# Binding the NUDIX enzyme YjhB with a minibinder

A tryptophan near the N terminus marks this site on YjhB, a NUDIX-family ADP-ribose pyrophosphatase from Marininema mesophilum. The binder is a 90-residue protein that meets it mainly through β-strands. All structures and binding effects here come from modeling and have not been tested experimentally.

Target sequence: MGVSVPWPILVKGVLLVGGKVLLLRNERGELELPGGRLEIGESPEKCLLRKIHGETQLSCVISTPPVDAWVFEGLPGREVFIVTYHCKCFDLSLLRVSDEHQEYSLISLGELDRKDLPEGYRRGILRAAKLETG

Starting binder: PRILYARLEDGELIPVLGPDLGIEVLPVDERYDPEAEYGSTYLTIVQRFPDGEVYRARLRIVWLEEDGEIVPFLEALGVRRVSERERRRR

In silico complex, binder last:
């Protein structure tokens, strides 16, 4: 028999600017990609565009298929399924951070080996970067 | 870190969280069906194992009622082994 597994689903976007990636710092001090929880009735694209705009004021285009999919255990026993997309933004001068995050960071692709960045985000970022160069 | 892959158990294909054994996971297709109840997203994932074996898994994000709430589920639709001939077609 087929097996279904109940998972919170998150969609996340990789926005690359001049060899750097846009990351947001959550309330626990951890770095994360912009995006959020998939809601009922939404495609992943619609969800991601909504979340990115709400978090950063940016309007973007989402590339499909996604560049990564993985399970993240952010807190013990709290697992989520994350689907990561490459995104492009037309006007980065509009960038603003919502009240949900403390700040944004543009972090160089050569500086992603950090304790405050989950490995699955690093993997997705590097996959998206390869798409832009090749 | 744990990863999601499909495994055959007792004749059934199941999604499994397993140890990171060097398995490379890459989504290769996505389709959204707005006509399904609450909408469904189909995701196809290619999984490459360190021994060179490659599997293609089809998953669905589906919305079902659980304890009075509508929540997302990840359903395994099927998995198959990818042959060397198919891999050479690029």
């Amino acid at each position: 028999m087929g097996v279904s597994v109940p998972w919170p689903i998150l969609v996340k976007g990789v926005l690359l600017v001049g060899g750097k990636v846009l990351l947001l710092r959550n309330e626990r001090g951890e770095l994360e990609l912009p995006g959020g929880r998939l809601e009922i009735g939404e495609s992943p694209e619609k969800c991601l565009l909504r979340k990115i705009h709400g978090e950063t004021q940016l309007s973007c285009v989402i590339s499909t298929p996604p560049v990564d999919a993985w399970v993240f255990e952010g807190l013990p026993g709290r697992e989520v399924f994350i689907v990561t997309y490459h995104c492009k933004c037309f006007d980065l001068s509009l960038l603003r951070v919502s009240d949900e995050h403390q700040e944004y960071s543009l972090i160089s692709l050569g500086e992603l080996d950090r304790k405050d960045l989950p490995e699955g985000y690093r993997r997705g970022i590097l996959r998206a970067a390869k798409l832009e160069t090749g | 870190p744990r990863i999601l892959y499909a495994r055959l158990e007792d004749g059934e294909l199941i999604p499994v969280l397993g140890p990171d054994l060097g398995i490379e996971v890459l989504p290769v297709d996505e389709r959204y069906d707005p006509e399904a109840e609450y909408g469904s997203t189909y995701l196809t994932i290619v999984q490459r194992f360190p021994d060179g074996e490659v599997y293609r898994a089809r998953l669905r994000i589906v919305w079902l009622e659980e304890d009075g709430e509508i929540v997302p589920f990840l359903e395994a639709l099927g998995v198959r082994r990818v042959s060397e001939r198919e891999r050479r077609r690029r």

Every mutation is in the binder. Each mutant is made from, and compared with, the reference: the best design so far, initially the starting binder.

## E75->P and A76->L

In strand 6, E75 grazes target V3 and S4, and A76 forms a backbone hydrogen bond with target V3. What do proline and leucine do here?

Result: Computed binding drops sharply, and no reliable complex emerges. Proline may distort the strand, though leucine could also contribute.

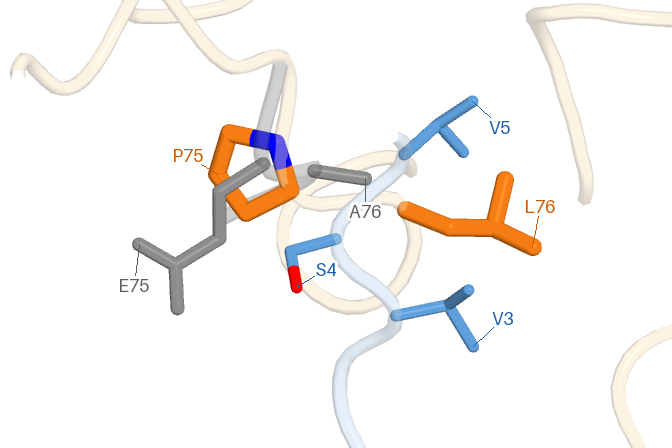
E75->P and A76->L are overlaid on the earlier pose near target V3, S4 and V5, with old side chains gray, new ones orange and target residues blue. These views use one predicted model apiece and draw its polar contacts as dashes; some don't hold up in repeat predictions, and the text doesn't count them.

## R7->L and P19->A

Neither R7 in strand 1 nor P19 in a loop touches the target consistently. How does replacing them affect binding?

Result: This mutant is predicted to bind far better and becomes the reference. L7 still lacks a steady contact, and A19 only brushes target V71, E73 and E79. Binder R2, however, gains packing against target V5 and W7 and a hydrogen bond to the target P6 backbone. The benefit may be indirect, and neither mutation can be credited alone.

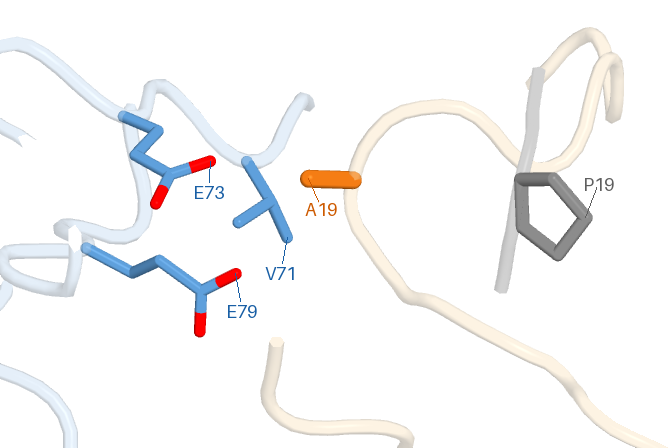
P19->A appears beside target V71, E73 and E79, with the old binder overlaid on the new pose.

## V28->Y and E75->V

V28 in strand 3 lightly touches target P65, while E75 now rests against target S4. How do tyrosine and valine compare?

Result: Computed binding goes far down. Neither new residue holds a contact, and the binder shifts. Despite new packing elsewhere, R2 loses its backbone hydrogen bond to target E79 and L4 leaves target V5, which may explain the decline.

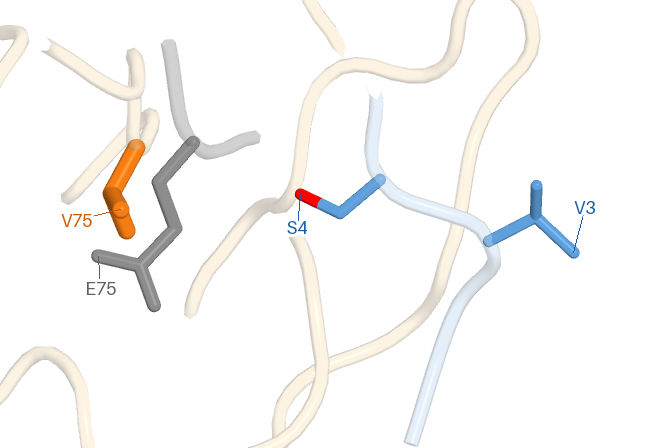
E75->V is shown with target V3 and S4.

## L4->F and L17->F

L4 in strand 1 lies against target V5 and W7, and L17 in strand 2 against target F81. What if both become aromatic?

Result: The mutant is predicted to bind worse. F17 reaches target A69, W70, V71 and F81, but F4 trades target W7 for V3, and binder R2 loses target V5. The rigid rings may disturb the fit around the target's N-terminal strand.

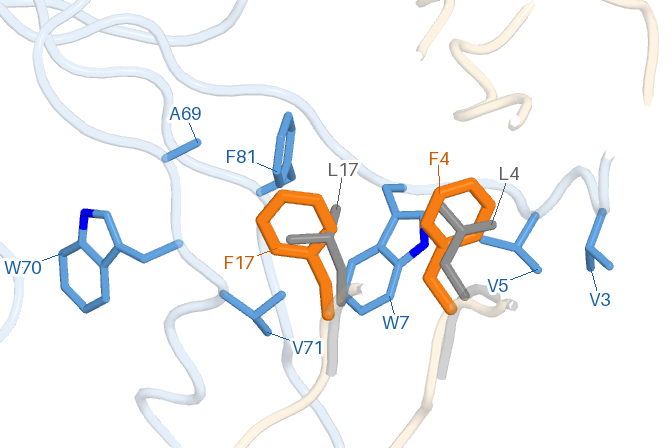
L4->F and L17->F sit among target V3, V5, W7, W70 and F81.

## L13->K and E30->R

L13 in strand 2 has no lasting contact, while E30 in strand 3 packs against target P66 and Y85 and hydrogen-bonds to the latter. What follows when both become positively charged?

Result: Computed binding falls steeply. K13 finds no steady partner, R30 only skims target P65 and P66, and binder L43 loses target P66. Arginine's length or charge may suit this patch poorly, although its effect is not isolated.

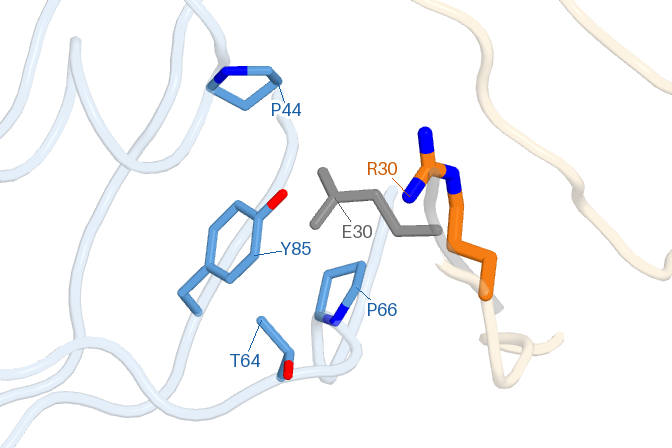
E30->R is shown with target P44, T64, P66 and Y85.

## P72->D and A76->I

In strand 6, P72 leans on target I9, and A76 pairs with the target V3 backbone. How do aspartate and isoleucine fare?

Result: Much worse binding is predicted. D72 touches target P8 and I9, hydrogen-bonds to the latter's backbone and forms a salt bridge with target R37. I76 keeps the backbone pairing. But F73 loses packing on target V5, L74 on target W7, and R2 loses its bond to target P6. The new polar contacts apparently cannot repay these losses.

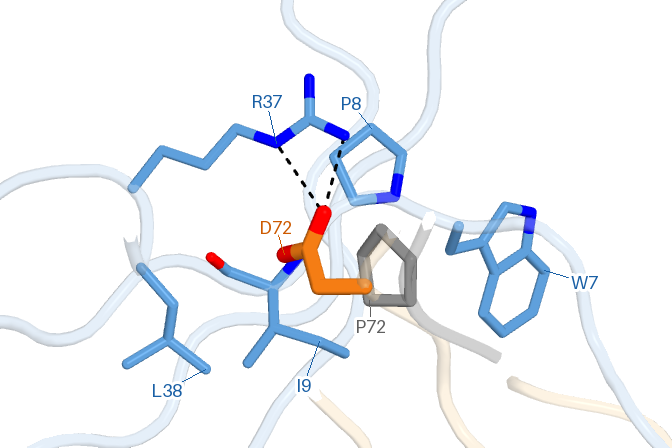
P72->D lies near target W7, P8, I9 and R37.

## R2->L and L4->D

Loop residue R2 and nearby L4 both cover target V5 and W7. R2 also hydrogen-bonds to target P6 and E79 and forms a salt bridge with the latter. What do leucine and aspartate change?

Result: Computed binding goes down a long way. In a shifted pose, L2 meets target W70 and E119, while D4 meets target W70 and forms a salt bridge with target R123. L74 loses its backbone bond to target V5, suggesting that the original pair helps keep the strands aligned.

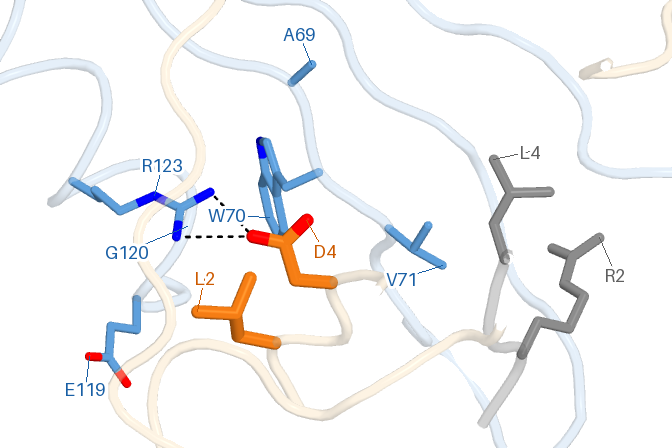
R2->L and L4->D appear near target W70, E119 and R123, with the old binder overlaid on the new pose.

## R2->Q and E30->R

R2 engages target V5, P6, W7 and E79, and E30 engages target P66 and Y85. What happens with glutamine and arginine in their places?

Result: The mutant is predicted to bind far worse. Neither replacement keeps a steady contact, and the binder moves, pulling P27 off target P66, V67 and D68. Two separate anchors probably weaken together.

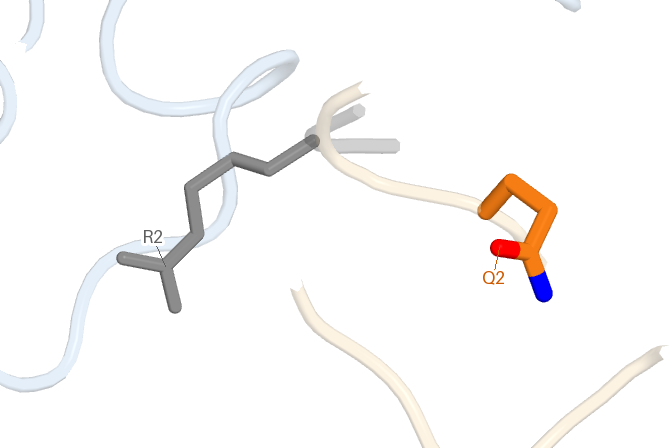
R2->Q is shown with the old binder overlaid on the new pose and no target residue near enough to draw.

## Y5->W and L74->M

Y5 in strand 1 has no stable contact. L74 in strand 6 pairs with the target V5 backbone and packs against target W7 and F81. How does binding respond to tryptophan and methionine?

Result: Computed binding plunges, leaving no trustworthy pose. Flexible methionine may fit the aromatic patch less well than branched leucine, or the bulky tryptophan may disturb strand 1.

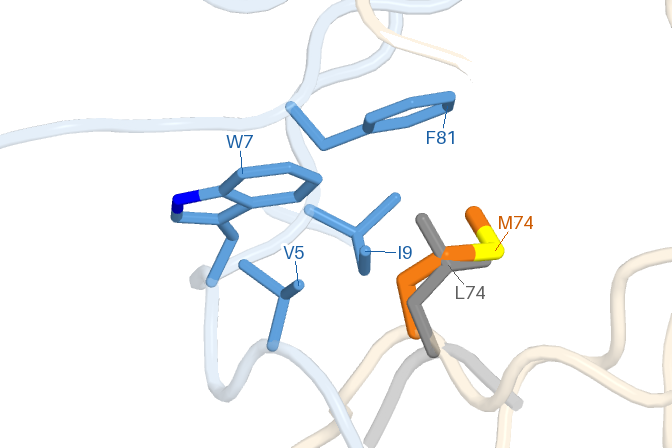
L74->M is shown with target V5, W7, I9 and F81.

## R2->P and A19->V

R2 links the target's N-terminal segment to target E79, while A19 skims target V71, E73 and E79. What do proline and valine do in these loops?

Result: Predicted binding is far worse, and the binder cannot be placed with confidence. Proline lacks both arginine's charge and a backbone NH, a plausible cause, though valine may share responsibility.

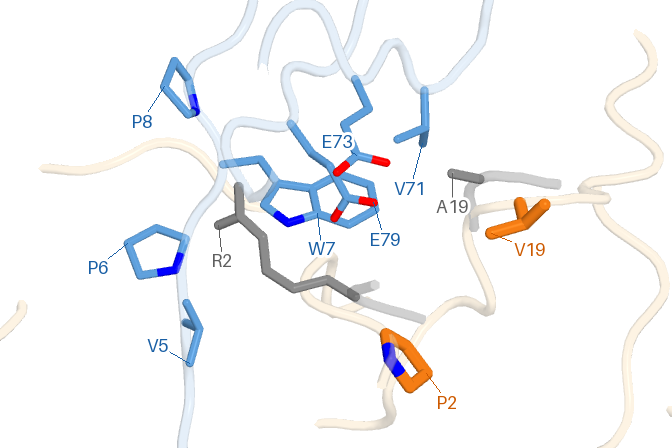
R2->P and A19->V appear with target V5, W7, V71 and E79.

## L26->R and I70->Q

L26 in strand 3 grazes target V67 and R127, and I70 in strand 6 rests on target I40. What is the effect of making both polar?

Result: Computed binding declines greatly. Q70 still touches target I40, and R26 brushes target R127, where like charges may repel. Binder R2 also loses target V5 and its backbone bond to target E79, so the cost may extend beyond the mutated sites.

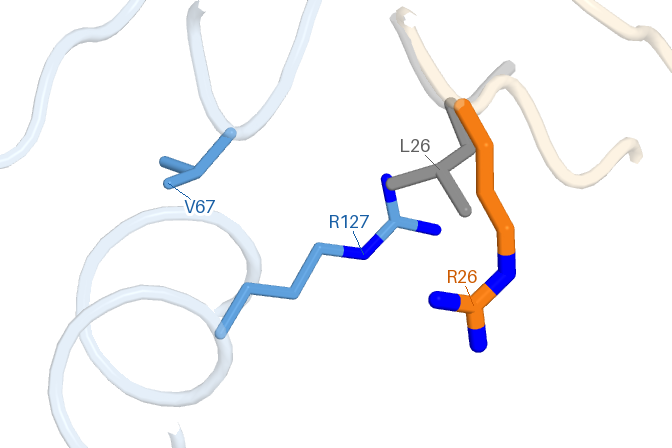
L26->R sits beside target V67 and R127.

## R2->D and Y38->K

R2 forms a salt bridge with target E79. Loop residue Y38 covers target I40 and pairs with the target G41 backbone. How do aspartate and lysine compare?

Result: This mutant is predicted to bind much worse. D2 retains target V5 and W7 but puts negative charge beside target E79. K38 merely grazes target G41, and A76 loses its bond to target V3. Repulsion and the lost loop contacts probably both matter.

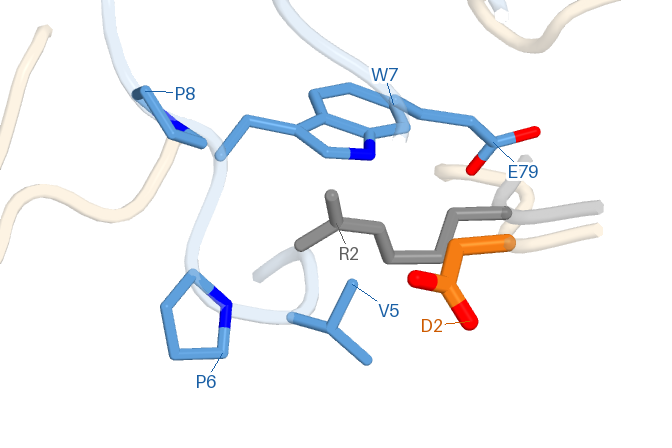
R2->D is shown with target V5, P6, W7 and E79.

## V25->K and L74->T

V25 in strand 3 touches target A69, and its backbone hydrogen-bonds to target R127. L74 lies against target W7 and F81. What do lysine and threonine bring?

Result: A large fall in computed binding follows, with no dependable pose. Smaller, more polar threonine probably covers the aromatic patch poorly, and lysine may put a charge against a nonpolar surface.

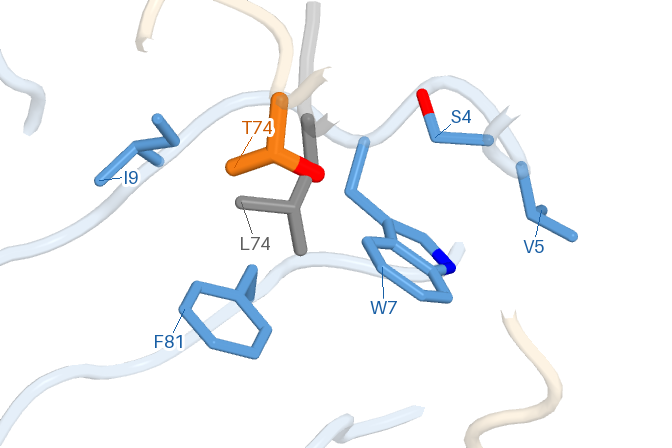
L74->T appears among target V5, W7, I9 and F81.

## Y32->M and A76->P

Y32 in strand 3 rests on target E42 and S43, and A76 pairs with target V3. Which way do methionine and proline move binding?

Result: Computed binding goes sharply down, and the pose is uncertain. Proline cannot donate a backbone hydrogen bond and may break the strand pairing. Losing the tyrosine ring could add to the cost.

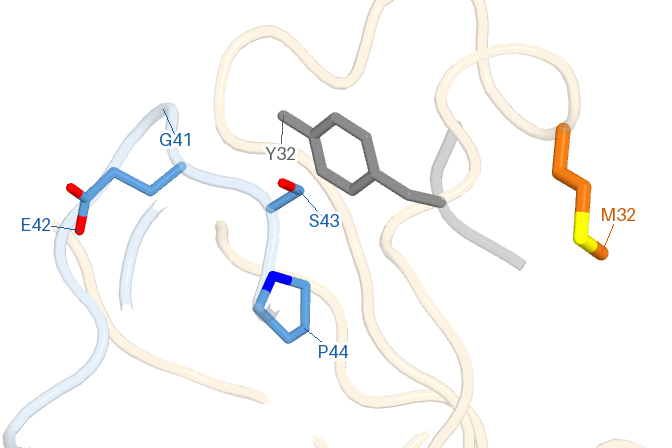
Y32->M is overlaid on the earlier pose near target G41, E42, S43 and P44.

## L17->I and I70->V

L17 contacts target F81, and I70 contacts target I40. What comes of reshaping one side chain and shortening the other?

Result: Computed binding goes up, and this mutant becomes the reference. I17 touches target W7 as well as F81, while V70 keeps target I40. Binder L4 gains target V3, and Y5 pairs with the target G2 backbone. β-branched residues may suit these strands and settle the fit, though their separate contributions are unknown.

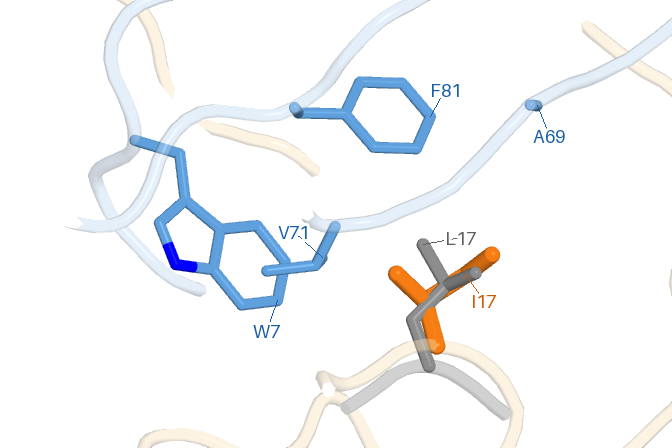
L17->I is shown with target W7, A69, V71 and F81.

## V25->A and E30->V

The V25 backbone bonds to target R127, while E30 touches target P66 and hydrogen-bonds to target Y85. What happens with smaller, nonpolar replacements?

Result: Predicted binding is about unchanged, so the reference stays. A25 keeps the backbone bond, and V30 keeps target P66 but loses target Y85. That hydrogen bond seems dispensable here, although new contacts, such as binder E24 against target R123, may compensate.

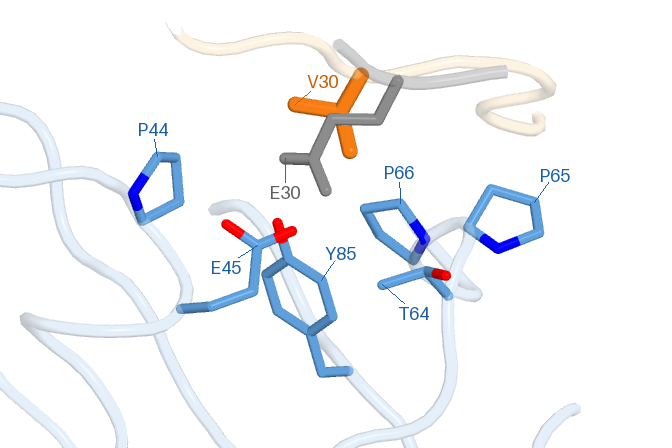
E30->V lies near target P44, P65, P66 and Y85.

## The final design

The best design carries R7->L, P19->A, L17->I and I70->V. It is predicted to bind far better than the start, with a confidently modeled interface.

Final binder: PRILYALLEDGELIPVIGADLGIEVLPVDERYDPEAEYGSTYLTIVQRFPDGEVYRARLRIVWLEEDGEVVPFLEALGVRRVSERERRRR

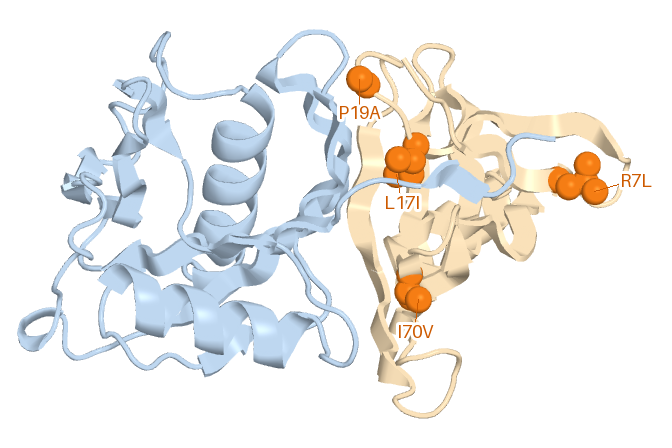
The final complex shows the target in pale blue and the binder in pale orange, with side chains that differ from the start as orange spheres.

## What this target wants

The predictions favor a binder strand that pairs with the target's N-terminal backbone, through P72, L74 and A76 opposite target W7, V5 and V3. Around target W7 and F81, they favor branched aliphatic side chains at binder positions 4, 17 and 74. Arginine suits position 2, where it combines packing with hydrogen bonding near acidic target E79. Leucine at 7 and alanine at 19 are favored as a pair.

Farther along, the preferred design covers target I40 with Y38, W63 and V70, and target P66 with P27, E30 and L43. Alanine at 25 and valine at 30 are tolerated together.

Because the mutations come in pairs, individual warnings are inferences. The predictions argue against proline at binder positions 75 and 76, phenylalanine at both 4 and 17, arginine at 30, replacing R2 or L74, and trading nonpolar packing for new salt bridges.